# Nanobody variants against a Prevotellaceae pyrophosphokinase

The nanobody covered a patch of helix, strand and loop on 2-amino-4-hydroxy-6-hydroxymethyldihydropteridine pyrophosphokinase from Prevotellaceae, where hydrophobic side chains lay among polar and charged ones. All structures and effects on binding described here were computed, and none of the nanobodies was made or assayed.

Target sequence: MKVHEVIISLASNENQEANMAKAREQLTQLMVEVHFTSAIWTEPVNTSRKEPYLNQLCKGTTTFGEGLLCEVLKETEKRLGRTRNEDGIVAIDLDLLQYDDQRHHLRDWSRDYVKNLLNEL

Starting nanobody sequence: EVQLLESGGGEVQPGGSLRLSCAASGFSMYYIPMHWYRQAPGKQREWVSTIGHEGAASYASSVKGRFTISRDNAKNTLYLQMSSLRAEDTAVYYCAKKTASGARGGIGFYWGQGTLVTVKP

A model of the two together, with the target as the first chain:
């Protein structure tokens, strides 16, 4: 069975602990192996909504190809209440940061909270 | 409520075959890797096989070539075809899916109640 190593960012600025718990369950059942960092609070950046974010990283292995994994992550966001471009509300945001050796969202890799959480993996 | 219900166990002679089934309810298997584990008397529960959402499978070295994991997503059912059974295959066999527990994503499994396979000496 071929598996791919992935790192996924989880973030929420609404009902944050409950939505993060739902996201962890969805990611856990999708992965062959899975591990989560602690969750940490950050201040919003460049958004109309002033609510803080709760953030977490997931490191895991998946049998999904990268394209399908991204589609499944977007479907999961929608199922958990993510709406596009509304009021800055982020029920849940699931971003693929790394797929095998390929990094994505390169600006996120330099943020302090991401660096701190990566040290826990 | 998540439930996993194994069946198909029984007594068999060495070299014989059995097919185990695991009926799932309370969730859809569709995107979820599913697992078989087993526990021999006096031993720790050990991994047997994993199948990904598209049918790619992996096996413990002790069963590779003799056991075949499969899934029928339309019936929400997992299977384990066991062939060339040996005395050391005697165990309770468990169907499993991963789940998160707690706020930090502690990882566990939902287990079925198991089905006993006895390979006569």
């Amino acid at each position: 069975m071929k598996v791919h190593e992935v790192i996924i960012s989880l973030a929420s600025n609404e009902n944050q602990e409950a939505n993060m718990a739902k996201a962890r369950e969805q990611l856990t059942q999708l992965m062959v192996e899975v591990h989560f960092t602690s969750a940490i609070w950050t201040e919003p950046v460049n958004t109309s909504r002033k609510e803080p974010y709760l953030n977490q990283l997931c490191k895991g292995t998946t049998t999904f190809g990268e394209g399908l994994l991204c589609e499944v992550l977007k479907e999961t966001e929608k199922r958990l209440g993510r709406t596009r471009n509304e009021d800055g509300i982020v029920a849940i945001d699931l971003d693929l940061l790394q797929y095998d050796d390929q990094r994505h969202h390169l600006r996120d890799w330099s943020r302090d909270y991401v660096k701190n959480l990566l040290n826990e993996l | 409520e998540v439930q996993l219900l194994e069946s198909g166990g029984g007594e068999v002679q060495p070299g014989g075959s059995l097919r185990l089934s695991c009926a799932a309810s309370g969730f859809s298997m569709y995107y979820i890797p599913m697992h078989w584990y087993r526990q021999a008397p006096g031993k720790q529960r050990e991994w047997v096989s994993t199948i990904g959402h598209e049918g790619a499978a992996s096996y413990a070295s002790s069963v590779k070539g003799r056991f075949t994991i499969s899934r029928d997503n339309a019936k929400n059912t997992l299977y384990l075809q066991m062939s060339s059974l040996r005395a050391e295959d005697t165990a309770v066999y468990y169907c499993a899916k991963k789940t998160a527990s707690g706020a930090r994503g502690g990882i566990g499994f939902y287990w079925g109640q198991g089905t006993l396979v006895t390979v006569k000496p």

All three binding loops of the 121-residue nanobody reached the target. CDR1 lay against target residues Gln29 to Val32, along with Phe64 and Val72. CDR2 met the target's Met1, Thr63 and Phe64. CDR3 covered Arg24, Glu25 and Thr28 in a target helix and Val32, Glu33, Val34 and Phe36 in the following strand. Each mutant was compared with the template, meaning the best design up to that point.

## CDR1 and CDR2 around target Thr63, Phe64 and Leu30

Mutating binder histidine 53 to phenylalanine, in CDR2, gave a design that ranked far worse than the template. His53 had hydrogen-bonded to target Thr63 and rested against target Phe64, whereas the mutant could not be placed reliably on the target. Phenylalanine keeps an aromatic ring but has no polar side-chain atoms, so the loss of that hydrogen bond was a plausible cause.

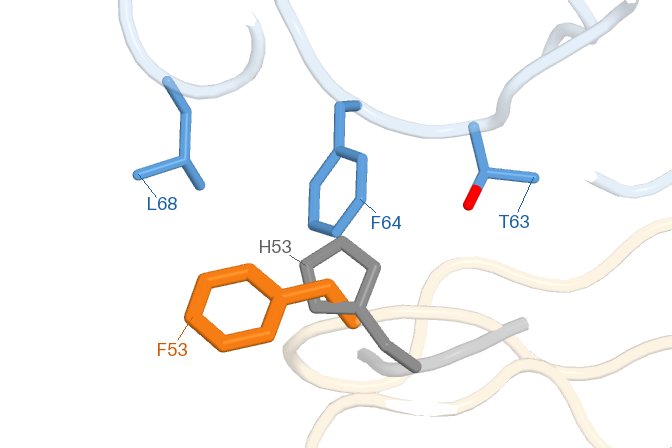
Binder histidine 53 (gray) to phenylalanine (orange), with target Thr63, Phe64 and Leu68 in blue. The close-ups each come from a single predicted structure, whose polar contacts are dashed; the description keeps to bonds found in a majority of the models.

In CDR1, changing proline 33 to aspartate was predicted to be severely damaging. The proline had sat against target Leu30, Met31 and Val32, and the mutant had no dependable binding mode. A carboxylate is costly to remove from water, and this largely nonpolar stretch probably offered little in return.

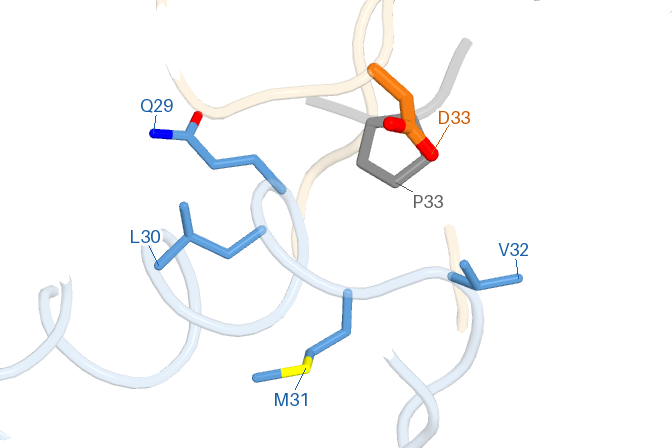
Binder proline 33 to aspartate, with target Gln29, Leu30, Met31 and Val32.

With binder histidine 53 changed to tyrosine, predicted binding was greatly reduced. No trustworthy arrangement replaced the histidine's contacts with target Thr63 and Phe64. Tyrosine can form hydrogen bonds, but its hydroxyl lies much farther from the backbone than the histidine nitrogens do, which suggested that ring size and the placement of the polar group mattered.

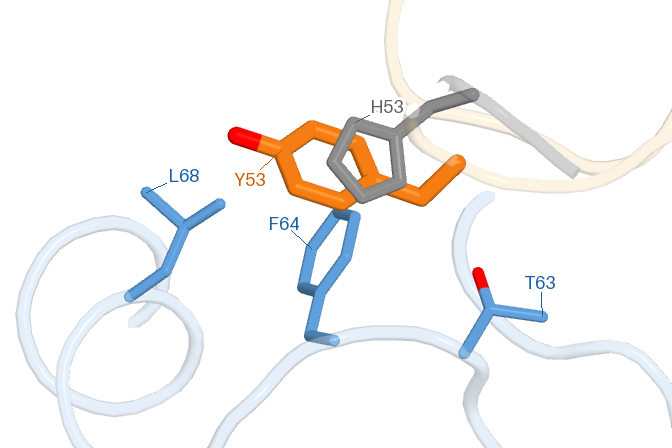
Binder histidine 53 to tyrosine, laid onto the template's pose, with target Thr63, Phe64 and Leu68.

The CDR2 mutation alanine 57 to aspartate was expected to reduce affinity sharply. Ala57 had only grazed target Met1, yet the mutant's position on the target was uncertain. So slight a contact did not explain the result, although a larger side chain may have disturbed the loop between binder Ala56 and Ser58, both of which leaned on that methionine.

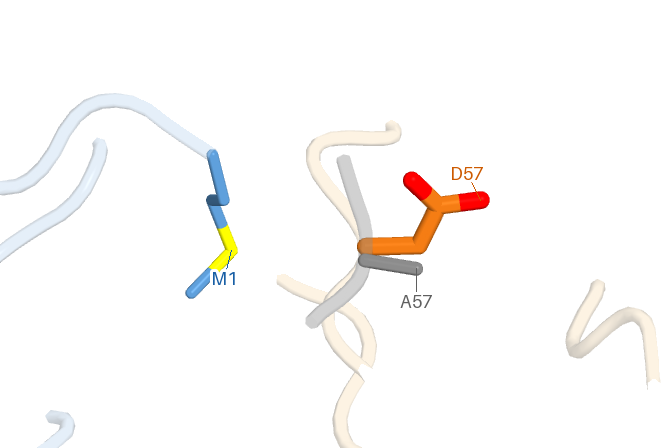
Binder alanine 57 to aspartate, with target Met1.

When binder histidine 53 was changed to leucine, the modelled interaction became much weaker, and no convincing complex emerged. Leucine could in principle have offered a hydrophobic surface to target Phe64, but it lacks both the histidine's flat ring and a hydrogen-bonding group for target Thr63. Hydrophobicity alone appeared insufficient.

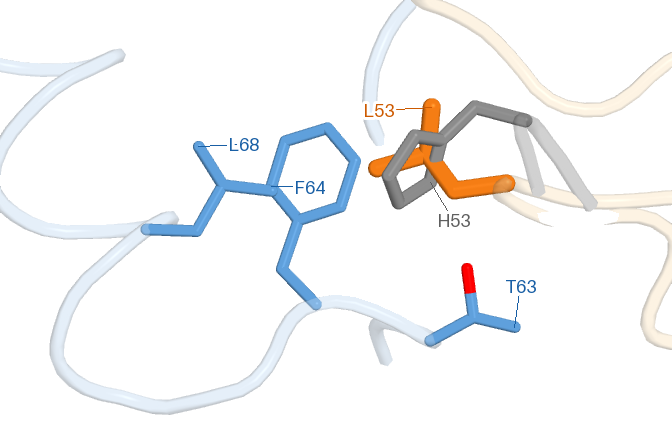
Binder histidine 53 to leucine, laid onto the template's pose, with target Thr63, Phe64 and Leu68.

The mutant carrying proline 33 to arginine ranked far below the template. The proline's fit against target Leu30, Met31 and Val32 gave way to an ill-defined complex. Arginine is long and positive while aspartate is short and negative, so the site seemed to disfavor charge of either sign.

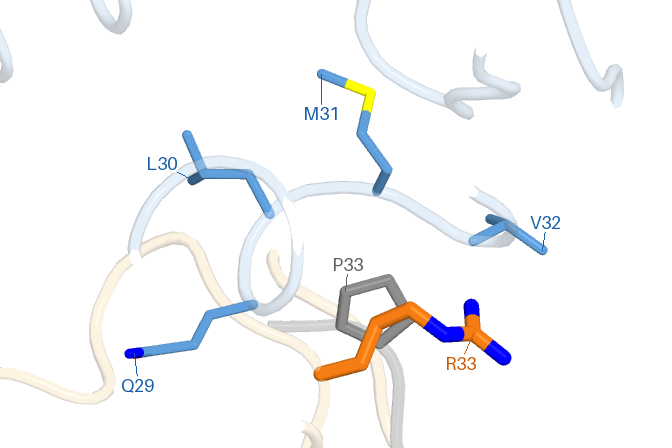
Binder proline 33 to arginine, with target Gln29, Leu30, Met31 and Val32.

Changing tyrosine 31 to asparagine in CDR1 greatly reduced predicted binding. The tyrosine had covered target Phe64 and Val72, and without it the nanobody found no reliable placement. Asparagine was probably too short and polar to replace an aromatic ring on this hydrophobic patch. The starting design remained the template.

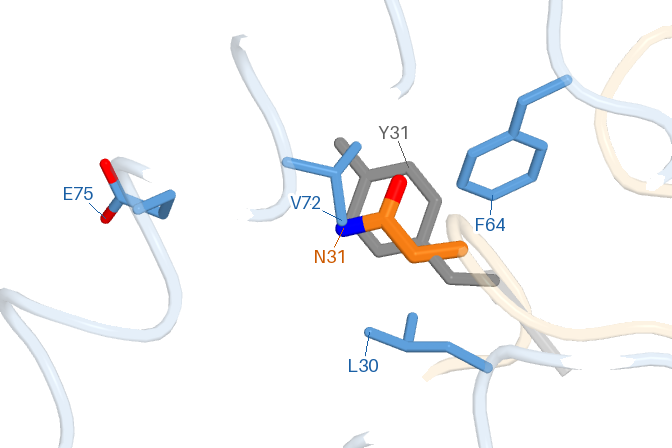
Binder tyrosine 31 to asparagine, with target Leu30, Phe64, Val72 and Glu75.

Changing glutamate 54 to aspartate in CDR2 improved predicted binding. The glutamate had made no persistent contact with the target, while the aspartate lightly brushed target Thr63. Removing a methylene group kept the charge and held it nearer the backbone, which may have suited the loop, though so faint a contact explained little. This mutant became the template.

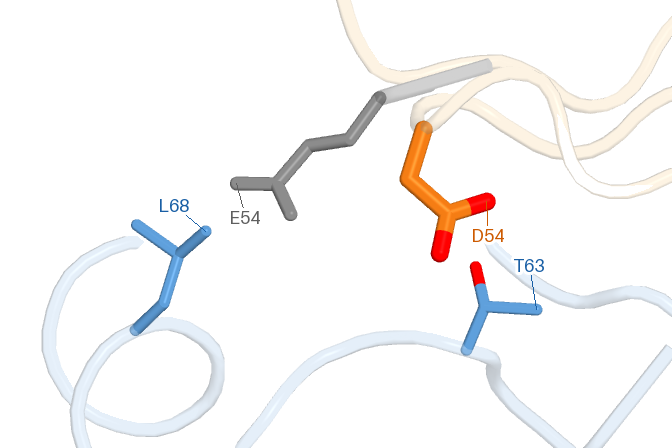
Binder glutamate 54 to aspartate, with target Thr63 and Leu68.

On the template carrying Asp54, histidine 53 to leucine was predicted to be highly damaging. Here His53 had lain against target Thr63 and Phe64 and hydrogen-bonded to the threonine, and the leucine mutant again lacked a credible binding mode. The neighboring aspartate apparently could not make up for the histidine.

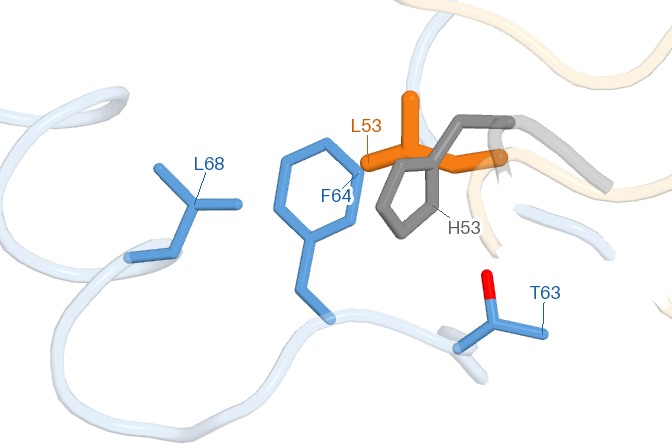
Binder histidine 53 to leucine, superimposed on the template's pose, with target Thr63, Phe64 and Leu68.

Mutating binder alanine 57 to isoleucine made the modelled interaction far weaker. The alanine's contact with target Met1 had been marginal, and the mutant could not be positioned with confidence, so the contacts gave no explanation. Since a charged and a hydrophobic replacement had both fared badly, limited room was a more likely cause than polarity.

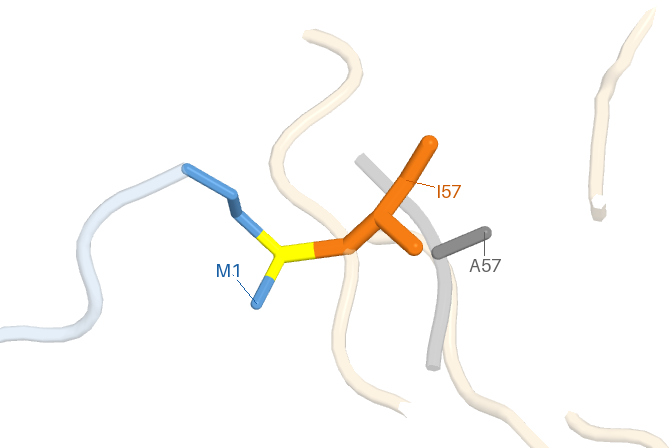
Binder alanine 57 to isoleucine, with target Met1.

## The target strand from Val32 to Phe36

In CDR3, isoleucine 107 to methionine ranked worse than the template. The isoleucine had bridged target Thr28 in the helix and Val34 and Phe36 in the strand, whereas methionine kept only the contact with Val34. Both side chains are hydrophobic, so the difference probably lay in shape, with the branched isoleucine filling this surface better than a flexible, unbranched chain.

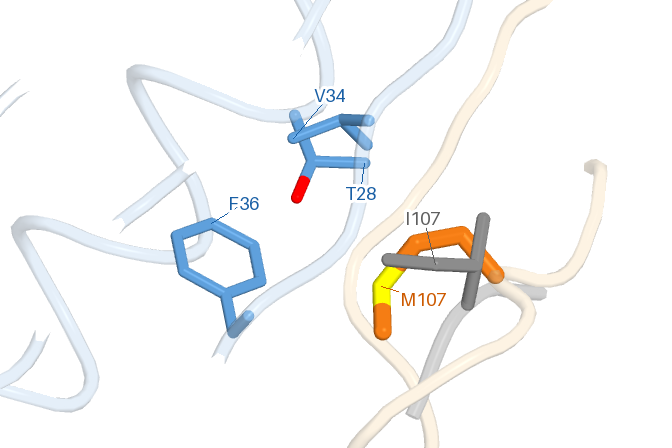
Binder isoleucine 107 to methionine, with target Thr28, Val34 and Phe36.

The binder mutation proline 33 to tryptophan was expected to reduce affinity greatly. Where proline had nestled against target Leu30, Met31 and Val32, tryptophan yielded no well-defined complex. Its double ring was probably too bulky, suggesting that the site restricted size as well as charge.

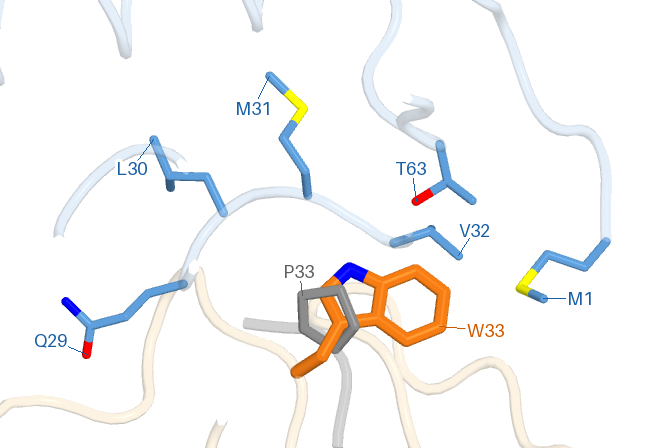
Binder proline 33 to tryptophan, with target Met1, Gln29, Leu30, Met31, Val32 and Thr63.

## CDR2 between target Met1 and Thr63

The binder mutation glycine 52 to alanine was predicted to be advantageous. Glycine had only skimmed target Met1 and Thr63, while alanine packed against Thr63. Binder Asp54 also gained a hydrogen bond to that threonine, although binder Tyr31 lost a contact with target Leu68. The added methyl group may have filled a small gap and steadied the loop. Ala52 joined Asp54 in the template.

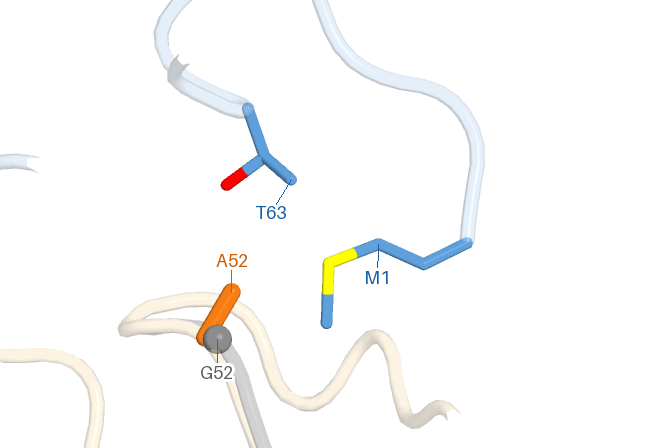
Binder glycine 52 to alanine, with target Met1 and Thr63.

## The target helix from Arg24 to Leu30

With threonine 99 changed to glutamine in CDR3, predicted binding was reduced. The threonine had hydrogen-bonded to target Glu25, but glutamine made only glancing contact with target Glu25 and Thr28. Binder Ala100 gained packing against target Thr28, while hydrogen bonds were lost between binder Asp54 and target Thr63 and between the backbone of binder Arg104 and target Gln56. The longer side chain probably carried its polar group past the spot that the threonine hydroxyl had occupied.

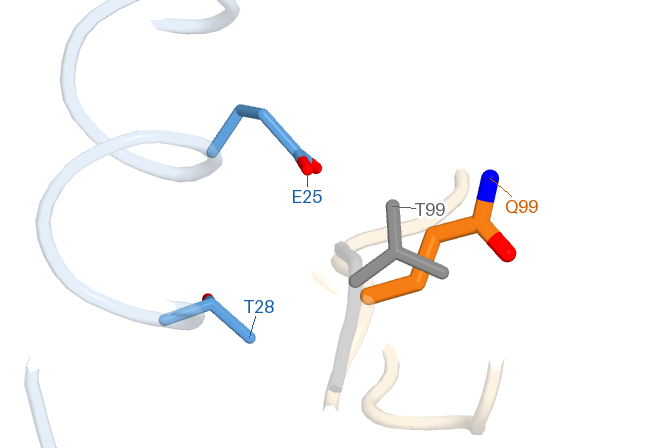
Binder threonine 99 to glutamine, with target Glu25 and Thr28.

In CDR1, isoleucine 32 to leucine weakened the modelled interaction. Leucine kept the contact with target Gln29 and added target Leu30. Binder Ala100 reached target Thr28, and binder Gly102 and Ala103 gained backbone hydrogen bonds to target Arg24 and Gln56, respectively. Against this, binder Pro33 lost its contact with target Met31, and binder Asp54 and Arg104 lost their hydrogen bonds to target Thr63 and Gln56. These mixed changes did not clearly explain the result, but moving the side-chain branch may have shifted how the loops sat.

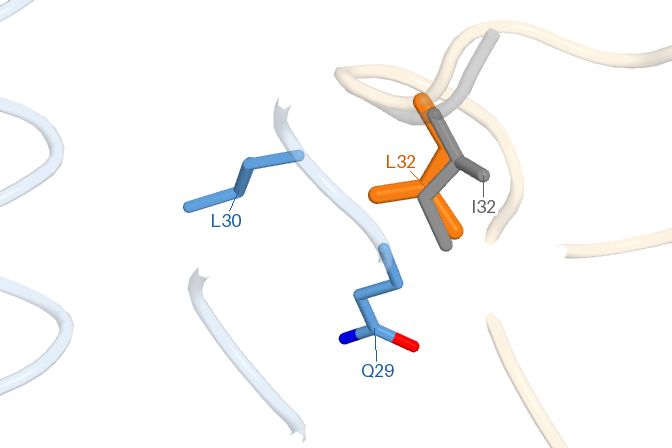
Binder isoleucine 32 to leucine, with target Gln29 and Leu30.

Changing binder proline 33 to valine was expected to enhance affinity. Valine gave up the contact with target Leu30, retained Met31 and Val32, and formed a backbone-to-backbone hydrogen bond with target Gln29. Proline has no amide hydrogen to donate. Aspartate, arginine and tryptophan do, but valine presumably supplied it while also remaining compact and nonpolar. Elsewhere, binder Tyr31 regained target Leu68, and the backbones of binder Gly102 and Ala103 bonded to target Arg24 and Gln56, while binder Arg104 lost its bond to Gln56. The mutation was kept.

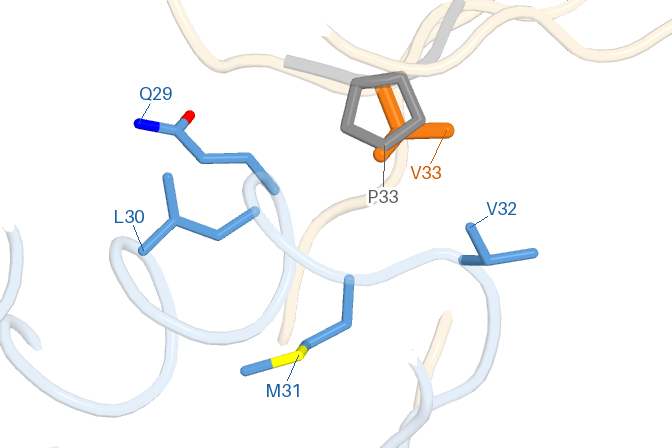
Binder proline 33 to valine, with target Gln29, Leu30, Met31 and Val32.

## The interface as a whole

The best design combined glutamate 54 to aspartate, glycine 52 to alanine and proline 33 to valine. It ranked far better than the starting nanobody, and its interface was predicted with confidence.

Final nanobody sequence: EVQLLESGGGEVQPGGSLRLSCAASGFSMYYIVMHWYRQAPGKQREWVSTIAHDGAASYASSVKGRFTISRDNAKNTLYLQMSSLRAEDTAVYYCAKKTASGARGGIGFYWGQGTLVTVKP

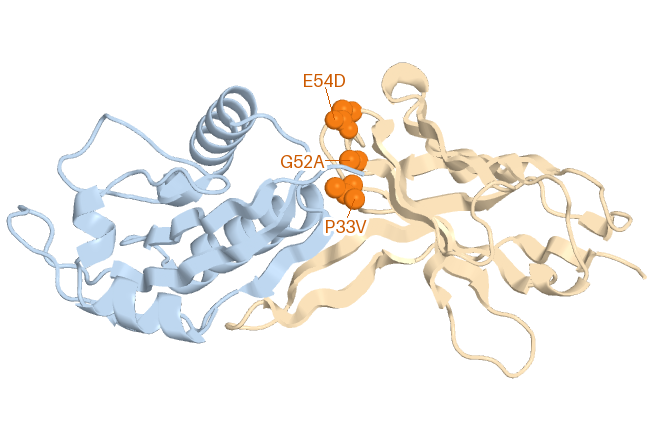
The whole final complex, with the target in pale blue, the binder in pale orange and the side chains that differ from the start as orange spheres.

In CDR1, the predictions favored the aromatic Tyr31 over target Phe64, Leu68 and Val72, and the beta-branched Ile32 against target Gln29. Binder position 33 did best with valine, a compact nonpolar residue whose backbone could bond to target Gln29. In CDR2, they favored a close fit around target Thr63, with a methyl group from Ala52 and hydrogen bonds from His53 and the short Asp54.

In CDR3, the preferred residues were the short, polar Thr99 for target Glu25 and the branched Ile107 for target Thr28, Val34 and Phe36. Binder Lys97 and Lys98 formed salt bridges with target Glu25 and Glu33, although no mutant probed their contribution.

The predictions argued most strongly against charge or great bulk at binder position 33, a small polar residue in place of Tyr31, replacement of His53 and enlargement of Ala57. Even similar side chains at binder positions 32, 99 and 107 lowered predicted affinity, so this surface appeared to need the proper length and branching as well as suitable chemistry.